# Nanobody design against a Thiothrix ProQ/FinO family protein

Target, a ProQ/FinO family protein from Thiothrix (possibly one domain of it): MNGFNVWLNFQPLALGIDKDLFKLVNDEQFPGGSKKVVQKVLKMHTRHGRYLAALVQGGERYQLEGVINGVVSEPERLWAAEKIKARQ

Starting nanobody: QVQLQESGGGLVQAGGSLRLSCAASGSISSYEFMTWYRQAPGKQREWVATMDYFGGTGYASSVEGRFTLSRDNAKNTVYLQMNSLKPEDTAVYYCNLVDRYGSYWGQGTQVTVSS

This is the structural model for those sequences.
Amino acid sequence: MNGFNVWLNFQPLALGIDKDLFKLVNDEQFPGGSKKVVQKVLKMHTRHGRYLAALVQGGERYQLEGVINGVVSEPERLWAAEKIKARQ
Amino acid sequence: QVQLQESGGGLVQAGGSLRLSCAASGSISSYEFMTWYRQAPGKQREWVATMDYFGGTGYASSVEGRFTLSRDNAKNTVYLQMNSLKPEDTAVYYCNLVDRYGSYWGQGTQVTVSS
């Protein structure tokens, strides 16, 4: 996680990124890492205020390596705005 | 391939309740977002509510407090509980599921709220 600018800068992540994270954790960095750990880390990251704000702004979605893969849709942007509001 | 089927629409009096279902066939355990939209005659399609992969919900201001999203992973089904219905809620309601491979839509279910 820490080696990727997309992650460190809280840029919108490509859909299905949990599968890419699971592969990375098990193959390269944390042998024996569990799906639950990846899901917990991803949930924490995607609920961070900086991430929600990035979704509200919209724009491209990125794979961990920085390749553009998708866009933030209007429902996702509106969902994020509601999550920010609920935290106030 | 994922197929979605909405159900639970119908005719109801103002103040009443309906529960819409969106049942998916195929492998939906990995969907990223599930959204309900609605479209009344002559109007643009309107966002109603969205649930993300982790179960977080968001609602349009016009329905917040009256509508509740939930899901049953064992049945591969997402629900929209609609309470305190108003005539302005009359529309065809569509479910939309998005995963890493694409966006999937149901055929819609009619909700008619009489005054």
């Amino acid at each position: 996680m820490n080696g990727f600018n997309v992650w460190l800068n809280f840029q919108p992540l490509a859909l299905g990124i949990d599968k890419d994270l699971f592969k990375l954790v098990n193959d390269e960095q944390f042998p024996g890492g569990s799906k639950k750990v990846v899901q917990k880390v991803l949930k924490m990251h995607t609920r961070h205020g900086r991430y929600l704000a990035a979704l509200v702004q919209g724009g491209e979605r990125y794979q961990l390596e920085g390749v553009i893969n998708g866009v933030v849709s209007e429902p996702e942007r509106l969902w994020a705005a509601e999550k920010i509001k609920a935290r106030q | 391939q994922v197929q979605l089927q909405e159900s639970g629409g119908g005719l109801v009096q103002a103040g009443g309740s309906l529960r819409l279902s969106c049942a998916a066939s195929g492998s939906i355990s990995s969907y990223e977002f599930m959204t309900w939209y609605r479209q009344a005659p002559g109007k643009q399609r309107e966002w109603v509510a969205t649930m993300d992969y982790f179960g977080g919900t968001g609602y349009a201001s016009s329905v917040e407090g009256r509508f509740t999203l939930s899901r049953d992973n064992a049945k591969n089904t997402v629900y929209l509980q609609m309470n305190s219905l108003k005539p302005e809620d009359t529309a065809v309601y569509y479910c939309n599921l998005v995963d890493r491979y694409g966006s999937y839509w149901g055929q819609g279910t009619q909700v008619t709220v009489s005054s």

The site was mostly helical. In the starting design, CDR1 and CDR3 met the target's Leu15–Gly16 loop, CDR2 faced its stretch from Gln39 to Arg47, and CDR1, CDR2 and the framework shared its surface around Pro75 and Trp79. Numbering is sequential along each chain, not by an antibody scheme, and all mutations were in the binder. Every structure and every gain or loss described here was computed, not measured.

1. Phe33→Trp and Phe54→Trp. Phe33 in CDR1 had rested on the target's Leu15, Glu76 and Trp79, and Phe54 in CDR2 on its Gln39, Leu42 and Lys43. Predicted affinity rose over the starting design, making this the best design so far. Trp33 traded Leu15 for the target's Leu55, while Trp54 kept Leu42 and Lys43. Larger rings may have covered more surface, though the contacts gave no clear explanation.

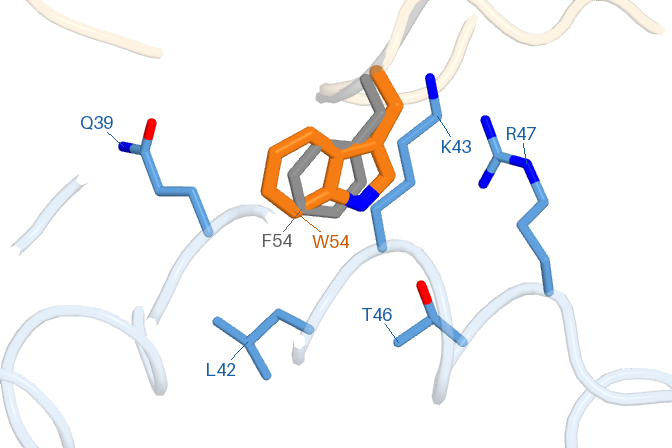
Phe54→Trp near the target's Gln39, Leu42 and Lys43, with the old side chain gray, the new one orange and target residues blue. Dashes in these pictures mark polar contacts in a single prediction; only those that persist from model to model count as bonds in the text.

2. Glu32→Ser, Tyr59→Asp and Arg100→Tyr. Glu32 in CDR1 and Arg100 in CDR3 had both gripped the target's Leu15–Gly16 loop, Arg100 also forming a salt bridge with its Asp20. Tyr59 in CDR2 had grazed the target's Glu82. This variant was predicted to bind far more weakly than the best design so far. Tyr100 kept only nonpolar contact with the loop, Ser32 lost its hold, and Asp59 put negative charge beside Glu82. Lost contact and repulsion probably both contributed.

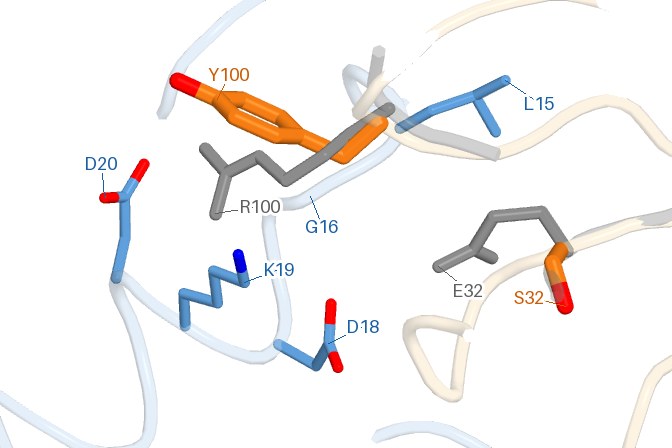
Arg100→Tyr and Glu32→Ser near the target's Leu15, Gly16, Asp18 and Asp20.

3. Asp52→Phe and Gly58→Val, both in CDR2. Asp52 had paired with the target's Arg47 and lain against its Trp79, while Gly58 had brushed Trp79 and Glu82. The target was expected to be bound far worse, and no reliable pose emerged. Phenylalanine cannot form a salt bridge, a plausible cause, although valine may also have constrained the loop.

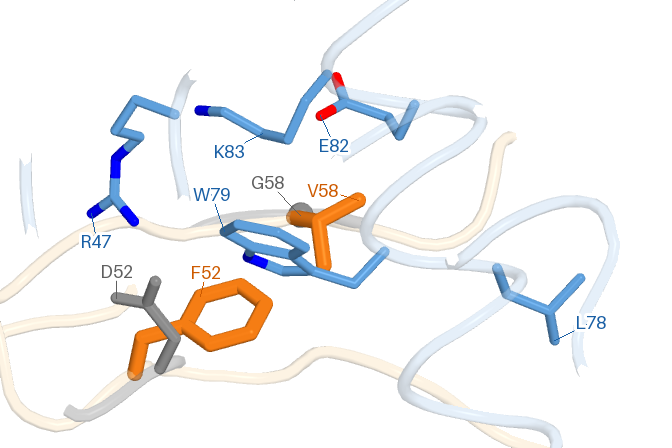
Asp52→Phe and Gly58→Val, overlaid near the target's Arg47, Trp79 and Glu82.

4. Glu32→Tyr, Thr35→Val and Gly56→Asp. Glu32 had hydrogen-bonded to the backbone of the target's Gly16 but sat near its like-charged Asp18. Thr35 in CDR1 had touched the target's Pro75, and the backbone of Gly56 in CDR2 had bonded to its Trp79. Computed affinity rose, and all three were carried forward. Tyr32 lay across Leu15, Gly16 and Asp18, hydrogen-bonding to the last. Val35 stayed on Pro75, and Asp56 kept the backbone bond while adding a second salt bridge to the target's Arg47. Better charge matching at both patches was the likely reason.

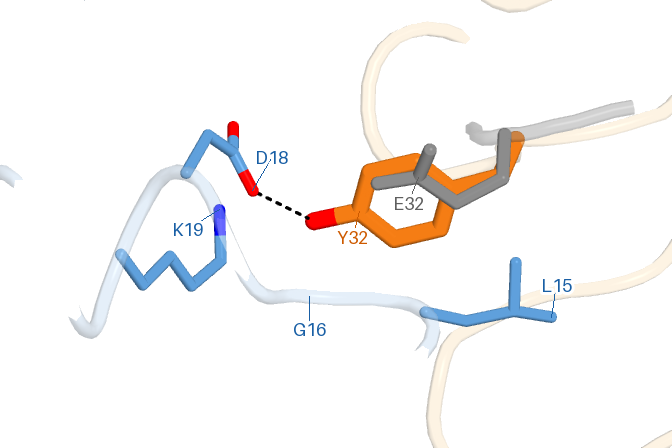
Glu32→Tyr beside the target's Leu15, Gly16 and Asp18.

5. Asp52→Leu, Thr57→Lys and Arg100→Met. Asp52 and Arg100 had formed salt bridges with the target's Arg47 and Asp20, respectively, and the backbone of Thr57 in CDR2 had bonded to its Lys83. The variant was modelled as a far weaker binder, with no dependable pose. Leucine removed a partner for Arg47 and lysine brought positive charge toward Lys83, so the CDR2 mutations were plausible culprits.

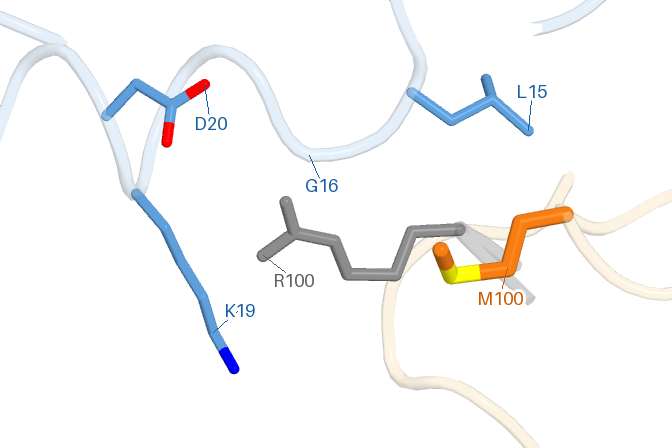
Arg100→Met near the target's Leu15, Gly16, Lys19 and Asp20.

6. Asp52→Glu, Thr57→Gly and Arg100→Tyr. These positions had again held the target's Arg47, Lys83 and Asp20, respectively. Binding was predicted to be far worse, and the complex could not be placed with confidence. Keeping the charge at 52 was therefore not enough in this combination. Glutamate may have been too long, or glycine may have loosened CDR2.

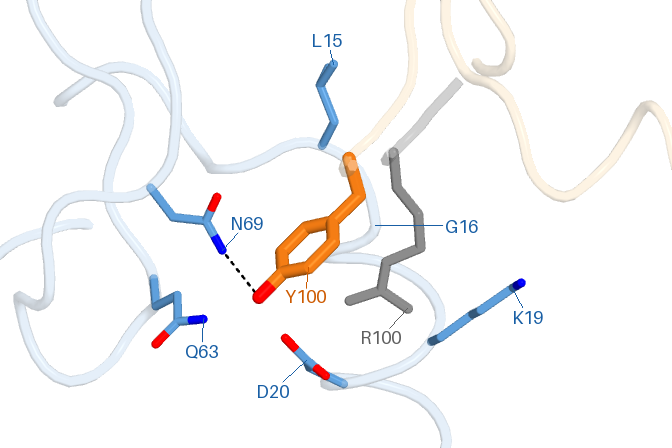
Arg100→Tyr near the target's Leu15, Gly16, Lys19 and Asp20.

7. Tyr32→Glu, Trp33→Tyr and Trp54→Phe. Tyr32 had bonded to the target's Asp18, and Trp33 had spanned its Leu15, Glu76 and Trp79. In the best design so far, Trp54 had also hydrogen-bonded to the target's Gln39. Predicted affinity fell steeply. Glu32 put like charge back beside Asp18, Tyr33 reached only Glu76, and Phe54 lay on the target's Leu42, Lys43 and Arg47 with no group to bond to Gln39. Any of these could have contributed.

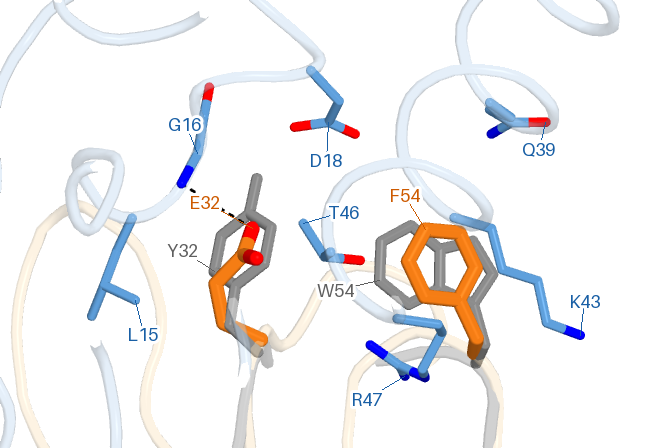
Trp54→Phe and Tyr32→Glu near the target's Gln39, Lys43, Leu15 and Asp18.

8. Tyr32→Glu and Asp56→Asn. Tyr32 had covered the target's Leu15, Gly16 and Asp18, and Asp56 had paired with its Arg47. This variant was computed to bind far more weakly. The binder shifted: Glu32 made no lasting contact, Asn56 bonded to the target's Thr46, and Val35 and framework Tyr37 left its Pro75. Weakening two separate anchors probably let the interface slide.

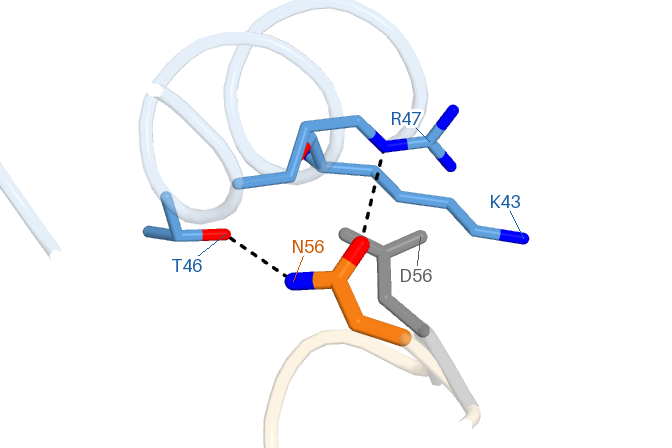
Asp56→Asn near the target's Lys43, Thr46 and Arg47, with the designs superimposed.

9. Gly58→Val and Arg100→Asn. Gly58 had only skimmed the target's Trp79 and Glu82, while Arg100 had contacted its Leu15, Gly16 and Asp20. The target was expected to be held far less well. Val58 pressed against Trp79, Glu82 and the target's Lys83, and Asn100 bonded to the backbone of Leu15. However, Tyr32 lost its loop contacts and its bond to the target's Asp18, which probably outweighed those additions.

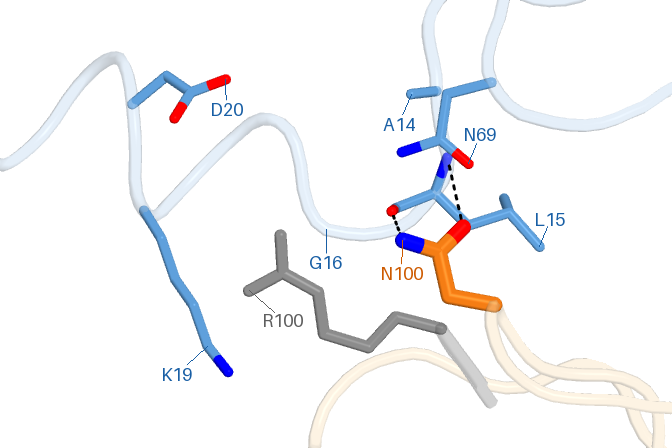
Arg100→Asn near the target's Leu15, Gly16 and Asp20.

10. Thr50→Phe and Thr57→Asn, both in CDR2. Thr50 had sat against the target's Trp79, and the backbone of Thr57 had bonded to its Lys83. Modelled affinity dropped sharply, with no trustworthy pose. A phenyl ring may have been too bulky against Trp79, though asparagine's effect could not be separated.

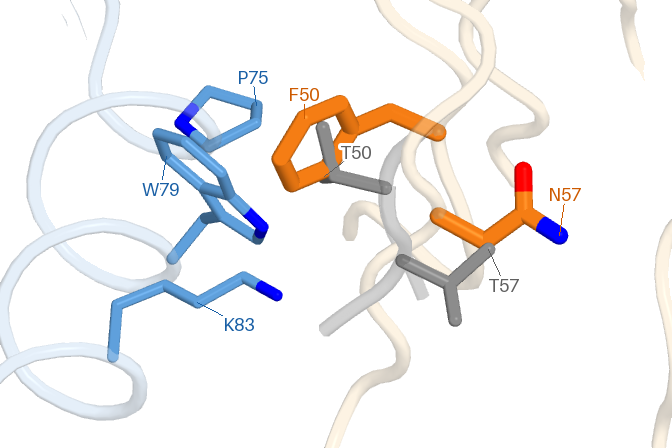
Thr50→Phe and Thr57→Asn near the target's Pro75, Trp79 and Lys83.

11. Trp33→Met, Tyr53→His and Arg100→Trp. Trp33 had spanned the target's Leu15, Glu76 and Trp79, Tyr53 in CDR2 had leaned on its Gln39, and Arg100 had reached its Asp20. The variant was predicted to bind far more weakly and had no convincing pose. Losing the broad ring at 33 may have mattered, but there were no contacts to settle it.

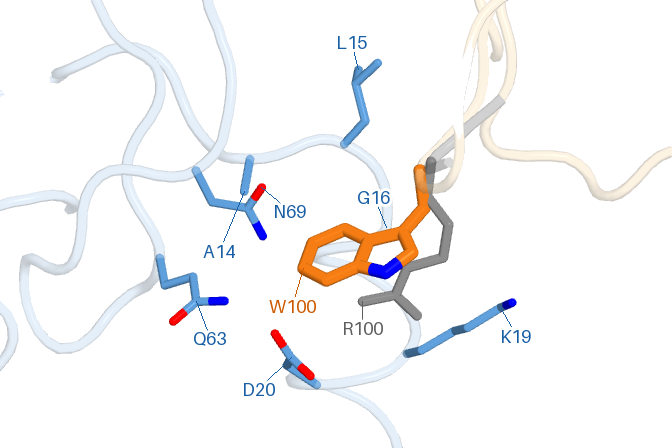
Arg100→Trp near the target's Leu15, Gly16, Lys19 and Asp20.

12. Tyr32→Leu, Trp54→Gln and Tyr59→Ile. Tyr32 had bonded to the target's Asp18, Trp54 had engaged its Gln39, Leu42 and Lys43, and Tyr59 had grazed its Glu82. Binding was expected to be much worse. Leu32 made no stable contact, Gln54 kept only Lys43, and Ile59 remained marginal. The rings at 32 and 54 had apparently supplied packing and hydrogen bonds that these replacements could not.

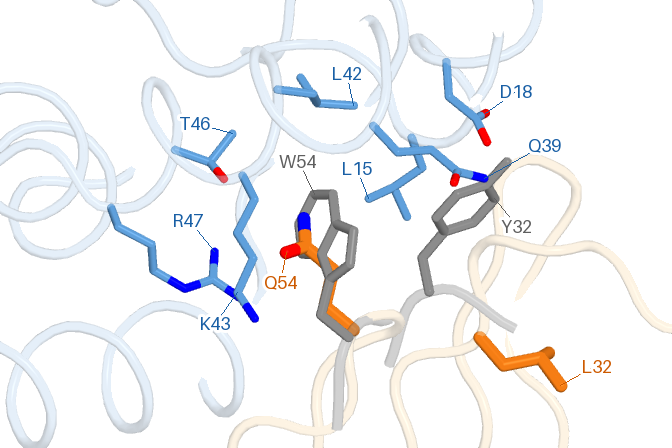
Trp54→Gln and Tyr32→Leu near the target's Gln39, Lys43, Leu15 and Asp18.

13. Ser30→Arg, Trp54→Tyr and Arg100→Met. Ser30 in CDR1 had made no lasting contact, Trp54 had bonded to the target's Gln39, and Arg100 had paired with its Asp20. Predicted affinity rose, and this became the best design so far. Arg30 stayed clear of the target, while Tyr54 kept the hydrogen bond and rested on Gln39 and the target's Lys43. Met100 lay along the target's Leu15, Gly16 and Lys19, so the Asp20 salt bridge was dispensable here. A neutral chain may have suited the neighborhood of Lys19, but no mutation could be credited alone.

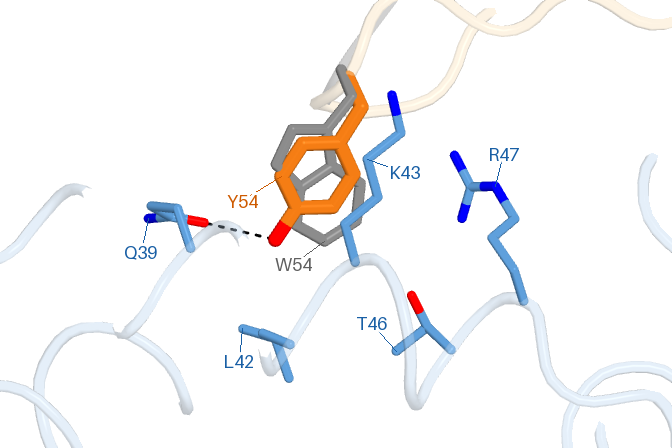
Trp54→Tyr near the target's Gln39, Leu42 and Lys43.

14. Asp52→Tyr and Tyr53→His. Asp52 had contacted the target's Arg47 and Trp79, and Tyr53 its Gln39. This variant was computed to bind far more weakly than the best design so far. It docked differently, with Tyr52 among the target's Trp7, Phe10, Val41, Met44 and His45, and His53 on its Leu8. Losing a salt bridge to Arg47 likely undermined the original pose.

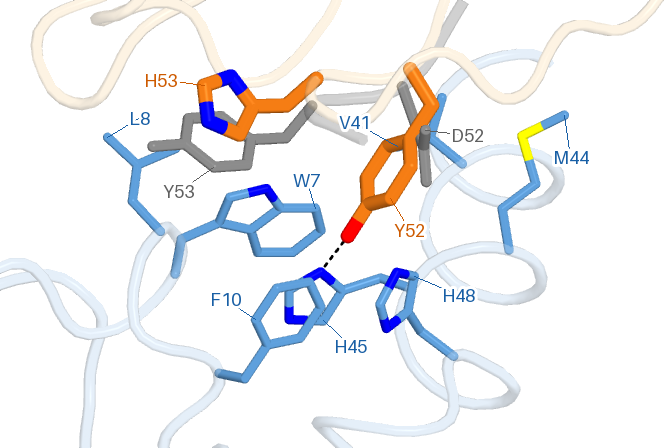
Asp52→Tyr and Tyr53→His near the target's Trp7, Leu8, Phe10 and His45, with the designs superimposed.

15. Tyr32→Trp, Val35→Ile and Tyr59→Asp. Tyr32 had bonded to the target's Asp18, Val35 had touched its Pro75, and the backbone of Tyr59 had by now bonded to its Glu82. The target was expected to be bound less well. Trp32 kept contact with the target's Leu15 and Asp18 but lost the hydrogen bond, Ile35 stayed on Pro75, and Asp59 faced the like-charged Glu82. The lost bonds and repulsion probably outweighed a new bond from Trp33 to the target's Glu76.

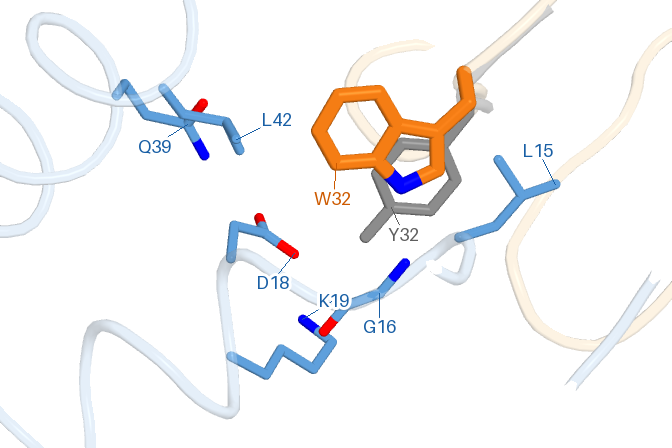
Tyr32→Trp beside the target's Leu15, Gly16 and Asp18.

16. Tyr32→Asn and Asp52→Gly. Tyr32 had covered the target's Leu15, Gly16 and Asp18, and Asp52 had held its Arg47 and Trp79. Predicted affinity fell a long way, and no reliable pose was found. Shrinking both side chains probably removed two anchors at once.

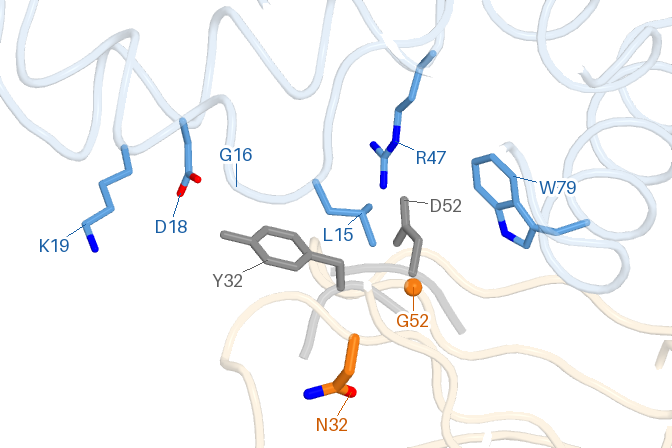
Tyr32→Asn and Asp52→Gly near the target's Leu15, Asp18, Arg47 and Trp79.

Variant 13 was the best overall, with a confidently modelled interface and far stronger predicted binding than the start. It carried Ser30→Arg, Glu32→Tyr, Phe33→Trp, Thr35→Val, Phe54→Tyr, Gly56→Asp and Arg100→Met.

Final nanobody: QVQLQESGGGLVQAGGSLRLSCAASGSISRYYWMVWYRQAPGKQREWVATMDYYGDTGYASSVEGRFTLSRDNAKNTVYLQMNSLKPEDTAVYYCNLVDMYGSYWGQGTQVTVSS

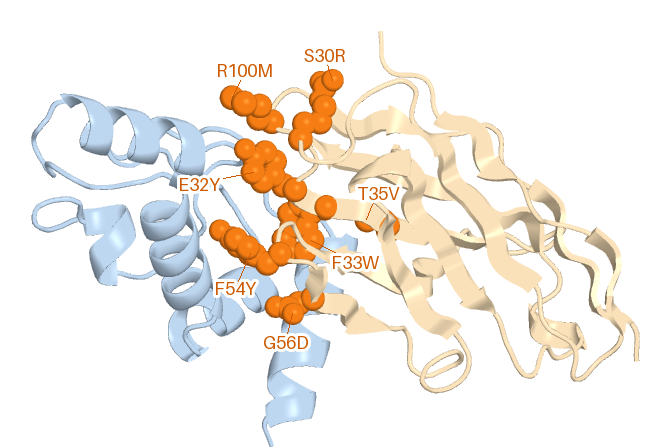
The final complex, with the target pale blue, the binder pale orange and side chains that differ from the start as orange spheres.

The predictions favored aspartates at binder positions 52 and 56, both paired with the target's Arg47. They also favored tyrosine at 32 to cover the target's Leu15–Gly16 loop and bond to its Asp18, tryptophan at 33 to reach from that loop to its Trp79, and a hydrogen-bonding aromatic at 54 for its Gln39. Binder Val35, Tyr37 and Trp47 supplied nonpolar contact with the target's Pro75, and methionine at 100 sufficed along the loop.

They disfavored acidic side chains at binder positions 32 and 59, facing the target's Asp18 and Glu82, and added bulk at 50 or 58, near its Trp79. Every variant that replaced the binder's Asp52 or Thr57 was predicted to bind far worse. Since mutations always came in groups, these preferences remained inferences.